Designing a minibinder against a WXG100 family protein

The target, a WXG100 family type VII secretion protein from Eubacteriales, posed a problem of long-range fit. Its helices offered an extended strip of leucines, isoleucines and methionines bordered by charged residues, so a partner had to cover greasy surface without burying unpaired charges. All structures and binding outcomes here came from modelling, not measurement.

Target sequence: MANRDEIQLNYKKTLRQADELERMAQRMKALAAQAEEGTSSGIRSVWEGECAADYCRKGQRIAMLMRQHSNSLMETAAVLRRAAVNTYRAEMRSLEIAGKRTYRTL

Starting binder: MKKKKLKKIIKAIMGMIVFLASILITIKKFLKDIDKILKKKDNKERKEKLKDQMDEIYDDIKDQLKKYFKYFKKFVKLLKKLKK

Structure prediction before any mutation:
């Protein structure tokens, strides 16, 4: 059975991992916006023809997929934080119950 | 049991983040190449090189982004089952 310090350390570690997911989501969102701008209004202003159109279509597709990923990572982080809180609460309740048994015996 | 499953799910999630970071490095390279073209807009050779580079990696990046998107959707479902 984990003690209080272990339960708190594991909880904080999980929250840091959720923060990492959110940071990755923010990075993907920023890069997706740059890719979208670059392949719509940016490079299209200086490059014409079928090669340019195909390049921009591919860039727009990647940007769209990256935005979808960013939203999914944000949802994953949110659900992970909720799972972390629920796990923390359950572990602390179990520790409290075990402590009451020990106290009564002593 | 729920704690053990949570740790396994987190390990898988954090492993996938490493692969996403590698994809982002490739995307950053493309963004720098676009910026170079915008600064010197009549460079036909750079435009051709940029198109060749996109064609080399596009299908792989697209497929990887789709694959990892499906994994993260699955991770969300698994995590929701545990939060009770």
């Amino acid at each position: 059975m984990a003690n209080r310090d272990e339960i708190q350390l594991n909880y904080k570690k999980t929250l840091r991992q959720a923060d990492e997911l959110e940071r990755m989501a923010q990075r993907m969102k920023a890069l997706a916006a740059q890719a979208e701008e670059g392949t719509s209004s940016g490079i299209r202003s200086v490059w014409e023809g079928e090669c340019a159109a195909d390049y921009c279509r591919k860039g727009q597709r990647i940007a769209m997929l990256m935005r979808q990923h960013s939203n999914s990572l944000m949802e994953t982080a949110a659900v992970l934080r909720r799972a972390a809180v629920n796990t923390y609460r359950a572990e602390m309740r179990s520790l409290e119950i075990a402590g009451k048994r020990t106290y009564r015996t002593l | 049991m729920k704690k053990k499953k949570l740790k396994k799910i987190i390990k898988a999630i954090m492993g996938m983040i490493v692969f996403l970071a590698s994809i982002l490095i490739t995307i950053k390279k493309f963004l720098k190449d676009i910026d170079k073209i915008l600064k010197k807009k009549d460079n036909k050779e750079r435009k051709e090189k940029l198109k060749d580079q996109m064609d080399e990696i596009y299908d792989d990046i697209k497929d990887q982004l789709k694959k990892y998107f499906k994994y993260f959707k699955k991770f969300v479902k698994l995590l929701k089952k545990l939060k009770k």

The 84-residue binder laid two helices along this strip. Each trial mutated the template, meaning the best design so far, and was compared with it.

1. Changing L to V at position 24, K to E at position 51 and M to Y at position 54 was predicted to weaken binding greatly. No reliable complex emerged. In the template, helix 1's L24 had rested on target M24 and M28, while helix 2's K51 paired with target D54 and M54 lay against target Y55. A glutamate facing that aspartate may have been repelled.

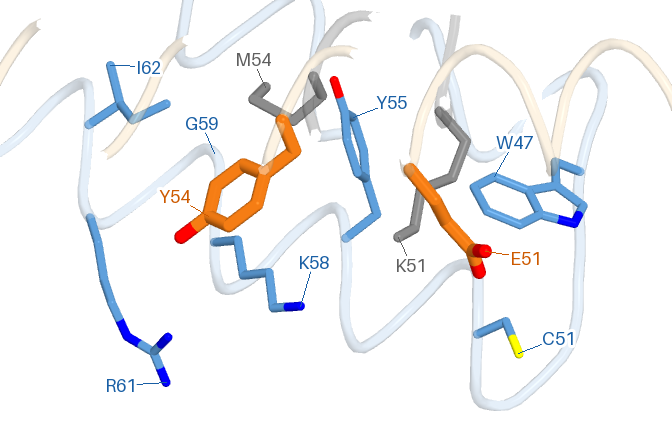
M to Y at position 54 and K to E at position 51 near target W47, Y55 and K58, with old side chains gray, new ones orange and target residues blue. The close-ups each come from a single predicted structure, whose polar contacts are dashed; the discussion ignores those that don't recur across predictions.

2. With I to H at position 10 and M to F at position 54, the design scored far below the template. Helix 1's histidine hydrogen-bonded to target T14 and Q17 but lacked the isoleucine's contact with target L80. F54 kept target Y55 and K58 but lost I62. The new polar bonds apparently could not offset the other changes.

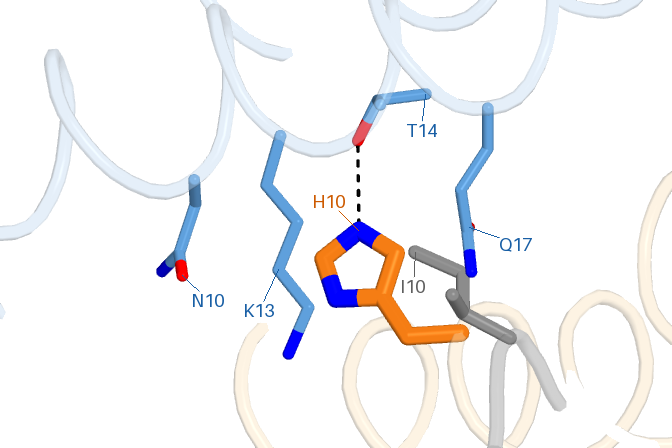
I to H at position 10 beside target K13, T14 and Q17, with the old binder overlaid on the new pose.

3. The pairing of I to W at position 27 and K to F at position 47 was predicted to be neutral. The binder docked differently, with helix 1's tryptophan keeping target I62 and exchanging M66 for A35 and T39. Helix 2's F47 lay against target V46 and W47, without the lysine's backbone hydrogen bond. The bulk was accommodated, but the template stayed.

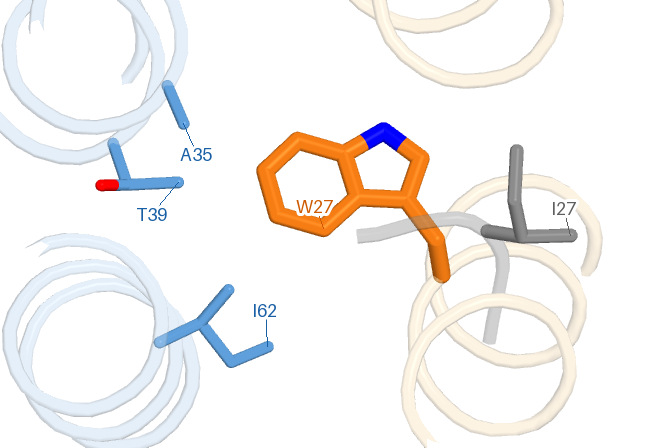
I to W at position 27 beside target A35, T39 and I62, with the old binder overlaid on the new pose.

4. Three helix 2 mutations, Y to F at position 58, F to K at position 69 and L to I at position 79, left predicted binding essentially unchanged. F58 retained target R61 and I62, K69 gave up the ring's packing around target H69, and I79 kept target V79 but not L80. These losses seemed affordable, though nothing was carried forward.

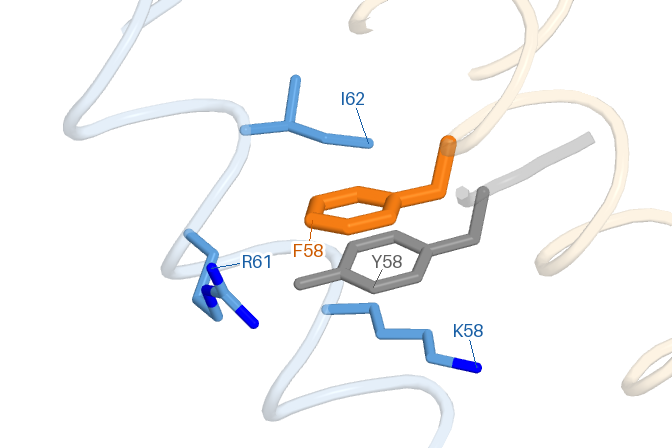
Y to F at position 58 beside target K58, R61 and I62.

5. The modelled interface deteriorated sharply with K to I at position 47 and L to Q at position 79. The binder shifted, and neither new residue held a stable contact. K47 had engaged target V46 and W47, and L79 had covered target V79 and L80, a nonpolar patch that probably suited an amide poorly.

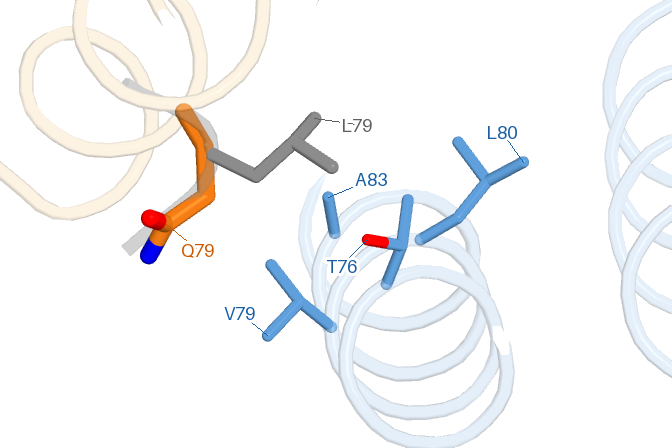
L to Q at position 79 near target T76, V79, L80 and A83.

6. Combining M to L at position 14 with Y to F at position 58 was predicted to be strongly deleterious. The binder could not be placed with confidence. Since F58 had been tolerated in trial 4, suspicion fell on helix 1, where branched leucine may have fitted less well than flexible methionine against target Q17 and E20.

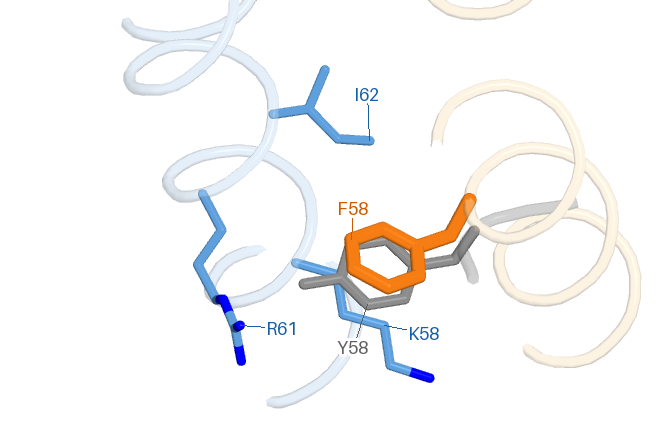
Y to F at position 58 near target K58, R61 and I62.

7. A variant carrying M to Y at position 54, I to L at position 61 and K to T at position 83 scored far below the template. Along helix 2, Y54 lost target I62, L61 preserved its contact there, and T83 gained target A83. Several helix 1 contacts also disappeared, but these modest changes did not clearly explain the drop.

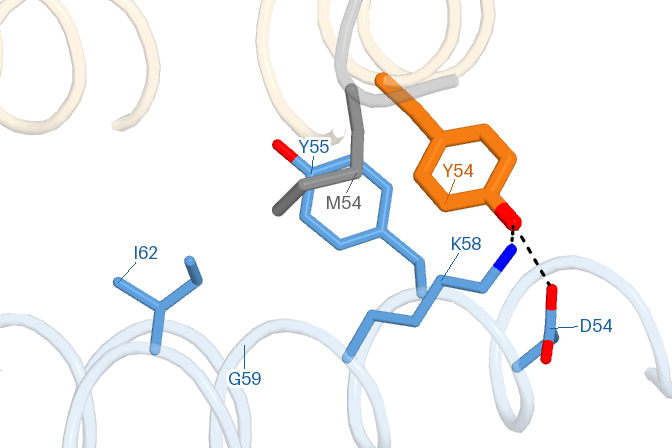
M to Y at position 54 beside target Y55, K58 and I62.

8. Predicted binding weakened greatly after I to A at position 13 and M to Q at position 54. Helix 1's short alanine touched target Q17 instead of L21, while Q54 hydrogen-bonded to target D54 and left I62. Both mutations removed hydrophobic surface, a plausible cost against this strip.

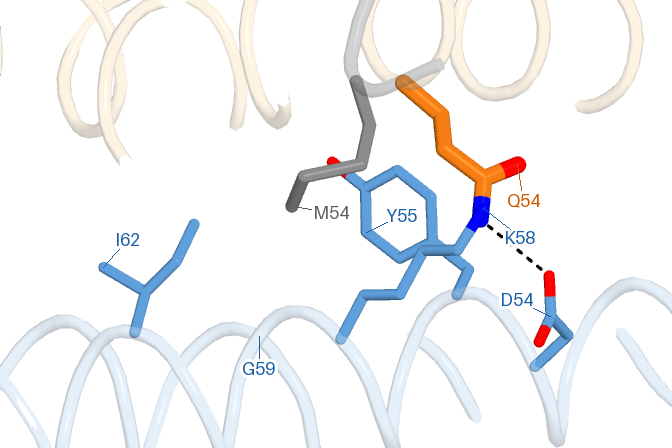
M to Q at position 54 beside target D54, Y55 and K58.

9. Together, K to Y at position 3 and K to L at position 41 were predicted to be highly deleterious. No dependable docking remained. K3, at the start of helix 1, had formed a salt bridge with target E91, and loop residue K41 had touched target V46. Trial 4 had tolerated losing that bridge, so its loss alone was an unlikely explanation.

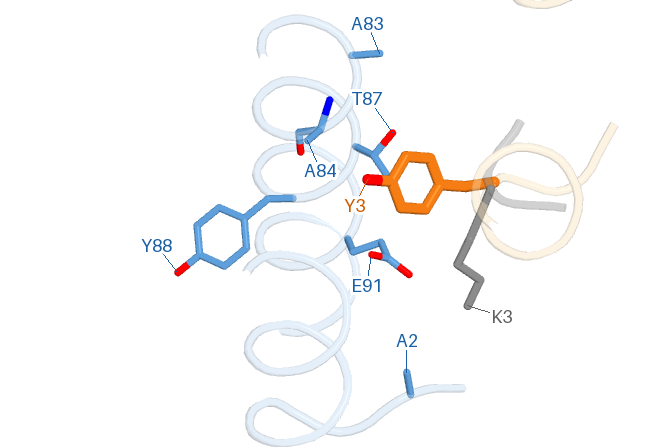
K to Y at position 3 near target T87, Y88 and E91, with the variant overlaid on the template's pose.

10. Mutating I to L at position 34, K to M at position 47 and L to F at position 50 made the modelled interface deteriorate severely. The binder's position became uncertain. These residues flanked its loop, with I34 against target G38, I43 and Y55, and K47 and L50 against target W47. Reshaping them together may have spoiled a close fit.

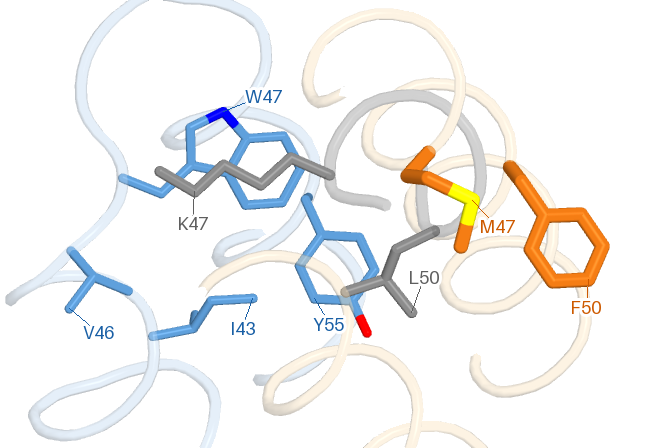
L to F at position 50 and K to M at position 47 near target I43, V46, W47 and Y55, with the variant overlaid on the template's pose.

11. The combination of F to L at position 30 and F to K at position 69 was predicted to strengthen binding. Helix 1's F30 had only grazed target Y55, whereas L30 packed against target I62, and neighbouring I23 and I27 gained target M66 and L31. K69 scarcely reached target H69. Leucine perhaps let the helix settle closer, though its effect was not isolated. This design became the template.

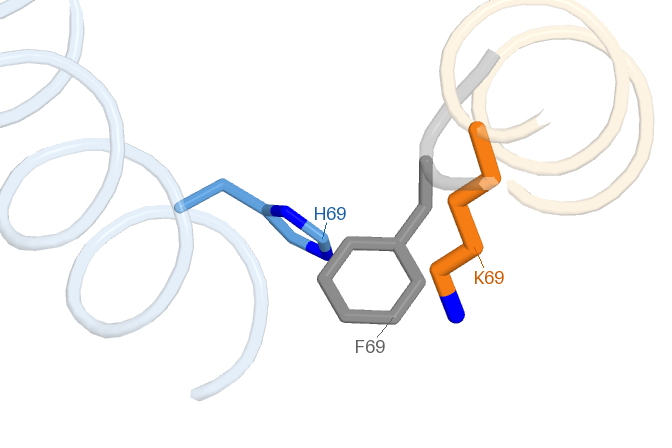
F to K at position 69 near target H69, with the old binder overlaid on the new pose.

12. With I to M at position 13 and F to K at position 75, the design scored far below the new template. No convincing arrangement was found. I13 had nestled against target Q17, L21 and L80, and helix 2's F75 against target T76. Flexible methionine and charged lysine may have filled these places poorly.

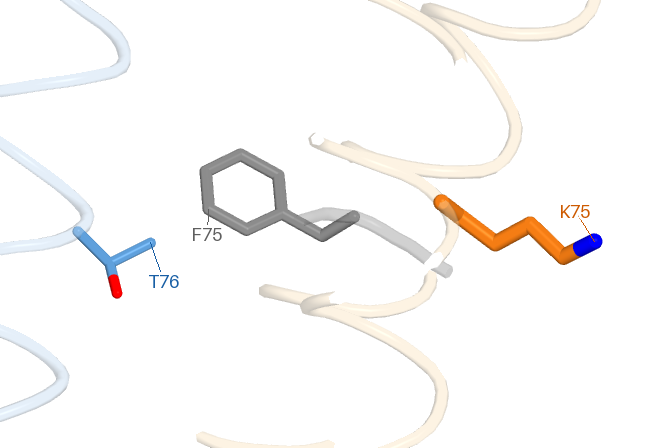
F to K at position 75 near target T76, with the variant overlaid on the template's pose.

13. Two helix 1 mutations, M to V at position 16 and I to S at position 23, were predicted to weaken binding substantially. In an altered pose, V16 packed against target H69 and L73, more contact than the methionine had made. S23, however, merely brushed target I62, where isoleucine had covered target M66. Serine was probably too small and polar there.

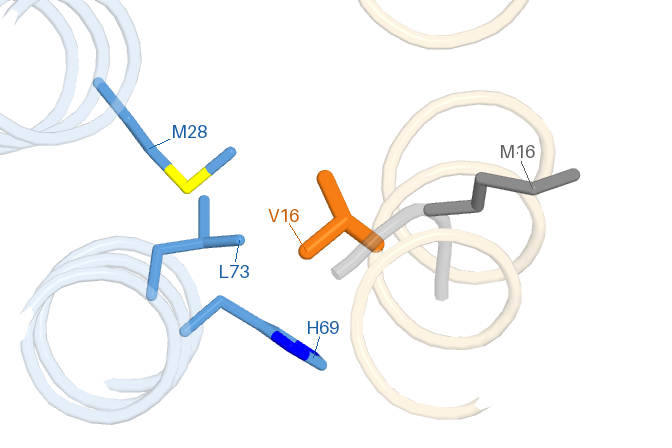
M to V at position 16 near target M28, H69 and L73, with the old binder overlaid on the new pose.

14. The modelled interface improved with K to S at position 3, L to V at position 6 and Y to F at position 58. S3 replaced lysine's salt bridge to target E6 with a hydrogen bond and added a backbone bond to target E91. Previously marginal position 6 now touched target N10, and binder K2 reached target T87 and E91. F58 retained target R61 and I62. Smaller residues may have seated helix 1's tip better, and all three mutations entered the template.

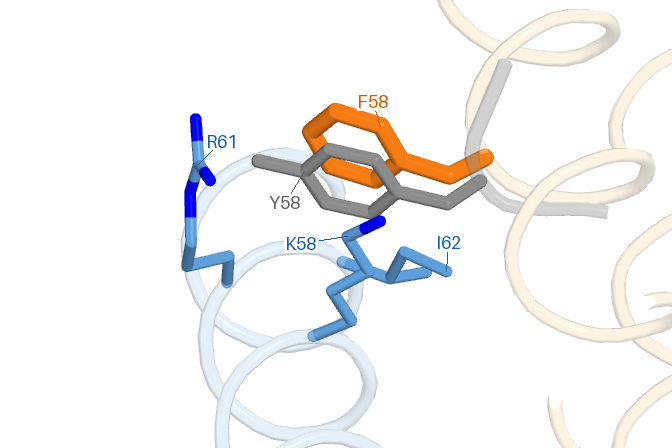
Y to F at position 58 beside target K58, R61 and I62.

15. Changing L to M at position 20, K to Y at position 51 and I to F at position 61 was predicted to be deleterious. Yet each gained contacts: M20 with target M28, Y51 with target W47 and Y55 plus a hydrogen bond to D54, and F61 with target L65 and M66. Meanwhile, binder S3 lost its hydrogen bonds, suggesting that local gains had unsettled the distant tip.

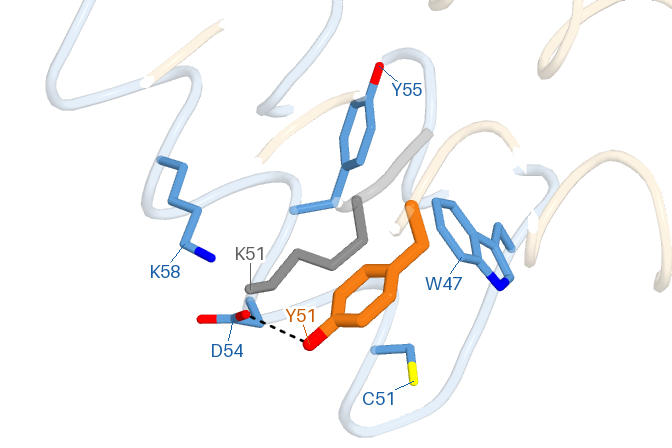
K to Y at position 51 beside target W47, C51, D54 and Y55.

16. The helix 2 set of K to M at position 51, F to W at position 58 and F to H at position 75 scored far below the template. It yielded no trustworthy complex. Methionine removed the charge near target D54, tryptophan may have crowded target R61 and I62, and histidine offered target T76 a more polar ring. Their effects could not be separated.

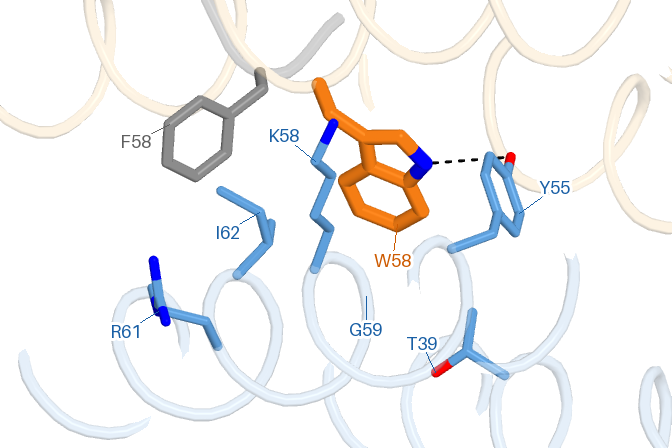
F to W at position 58 near target K58, R61 and I62.

17. Introducing I to N at position 34, K to Y at position 40 and M to N at position 54 was predicted to weaken binding greatly. N34 traded packing on target G38, T39 and I43 for a hydrogen bond to Y55, and the loop's Y40 lost target V46. N54 hydrogen-bonded to target D54 and K58. These bonds probably failed to repay the lost hydrophobic burial.

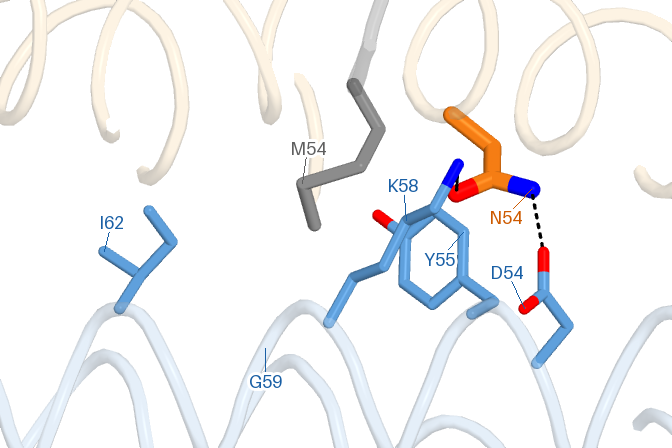
M to N at position 54 beside target D54, Y55 and K58.

The best design overall came from trial 14. It combined S3, V6 and F58 with L30 and K69 from trial 11, scored above the starting binder and had a confidently modelled interface.

Final binder: MKSKKVKKIIKAIMGMIVFLASILITIKKLLKDIDKILKKKDNKERKEKLKDQMDEIFDDIKDQLKKYKKYFKKFVKLLKKLKK

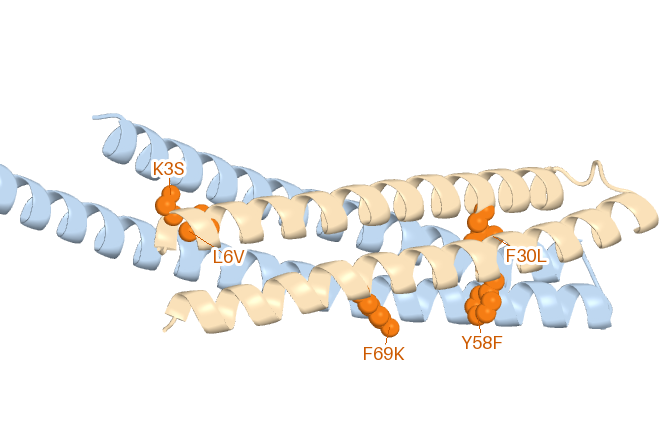
The final complex, with the target pale blue, the binder pale orange and side chains that differ from the start as orange spheres.

Because mutations always came in groups, preferences at single positions remained inferences. The predictions favored a continuous aliphatic face on binder helix 1: I10, I13, I17, L20 and L24 along the target stretch from T14 to M28, I23, I27 and L30 against target M66, L31 and I62, and I34, I37 and L38 around target I43. At the tip, they favored small residues, with S3 hydrogen-bonding to target E6 and E91 and V6 against target N10.

On binder helix 2, they favored lysine at 51 near target D54, methionine at 54 against target Y55 and K58, and phenylalanines at 58 and 75 against target I62 and T76, respectively. Position 69 needed no aromatic ring. Every variant replacing M54, whether with a ring or an amide, scored far lower, as did those altering I13, I34 or F75. The predictions thus favored preserving the shape of the hydrophobic face, and avoiding polar substitutions within it or extra bulk that merely added local contacts.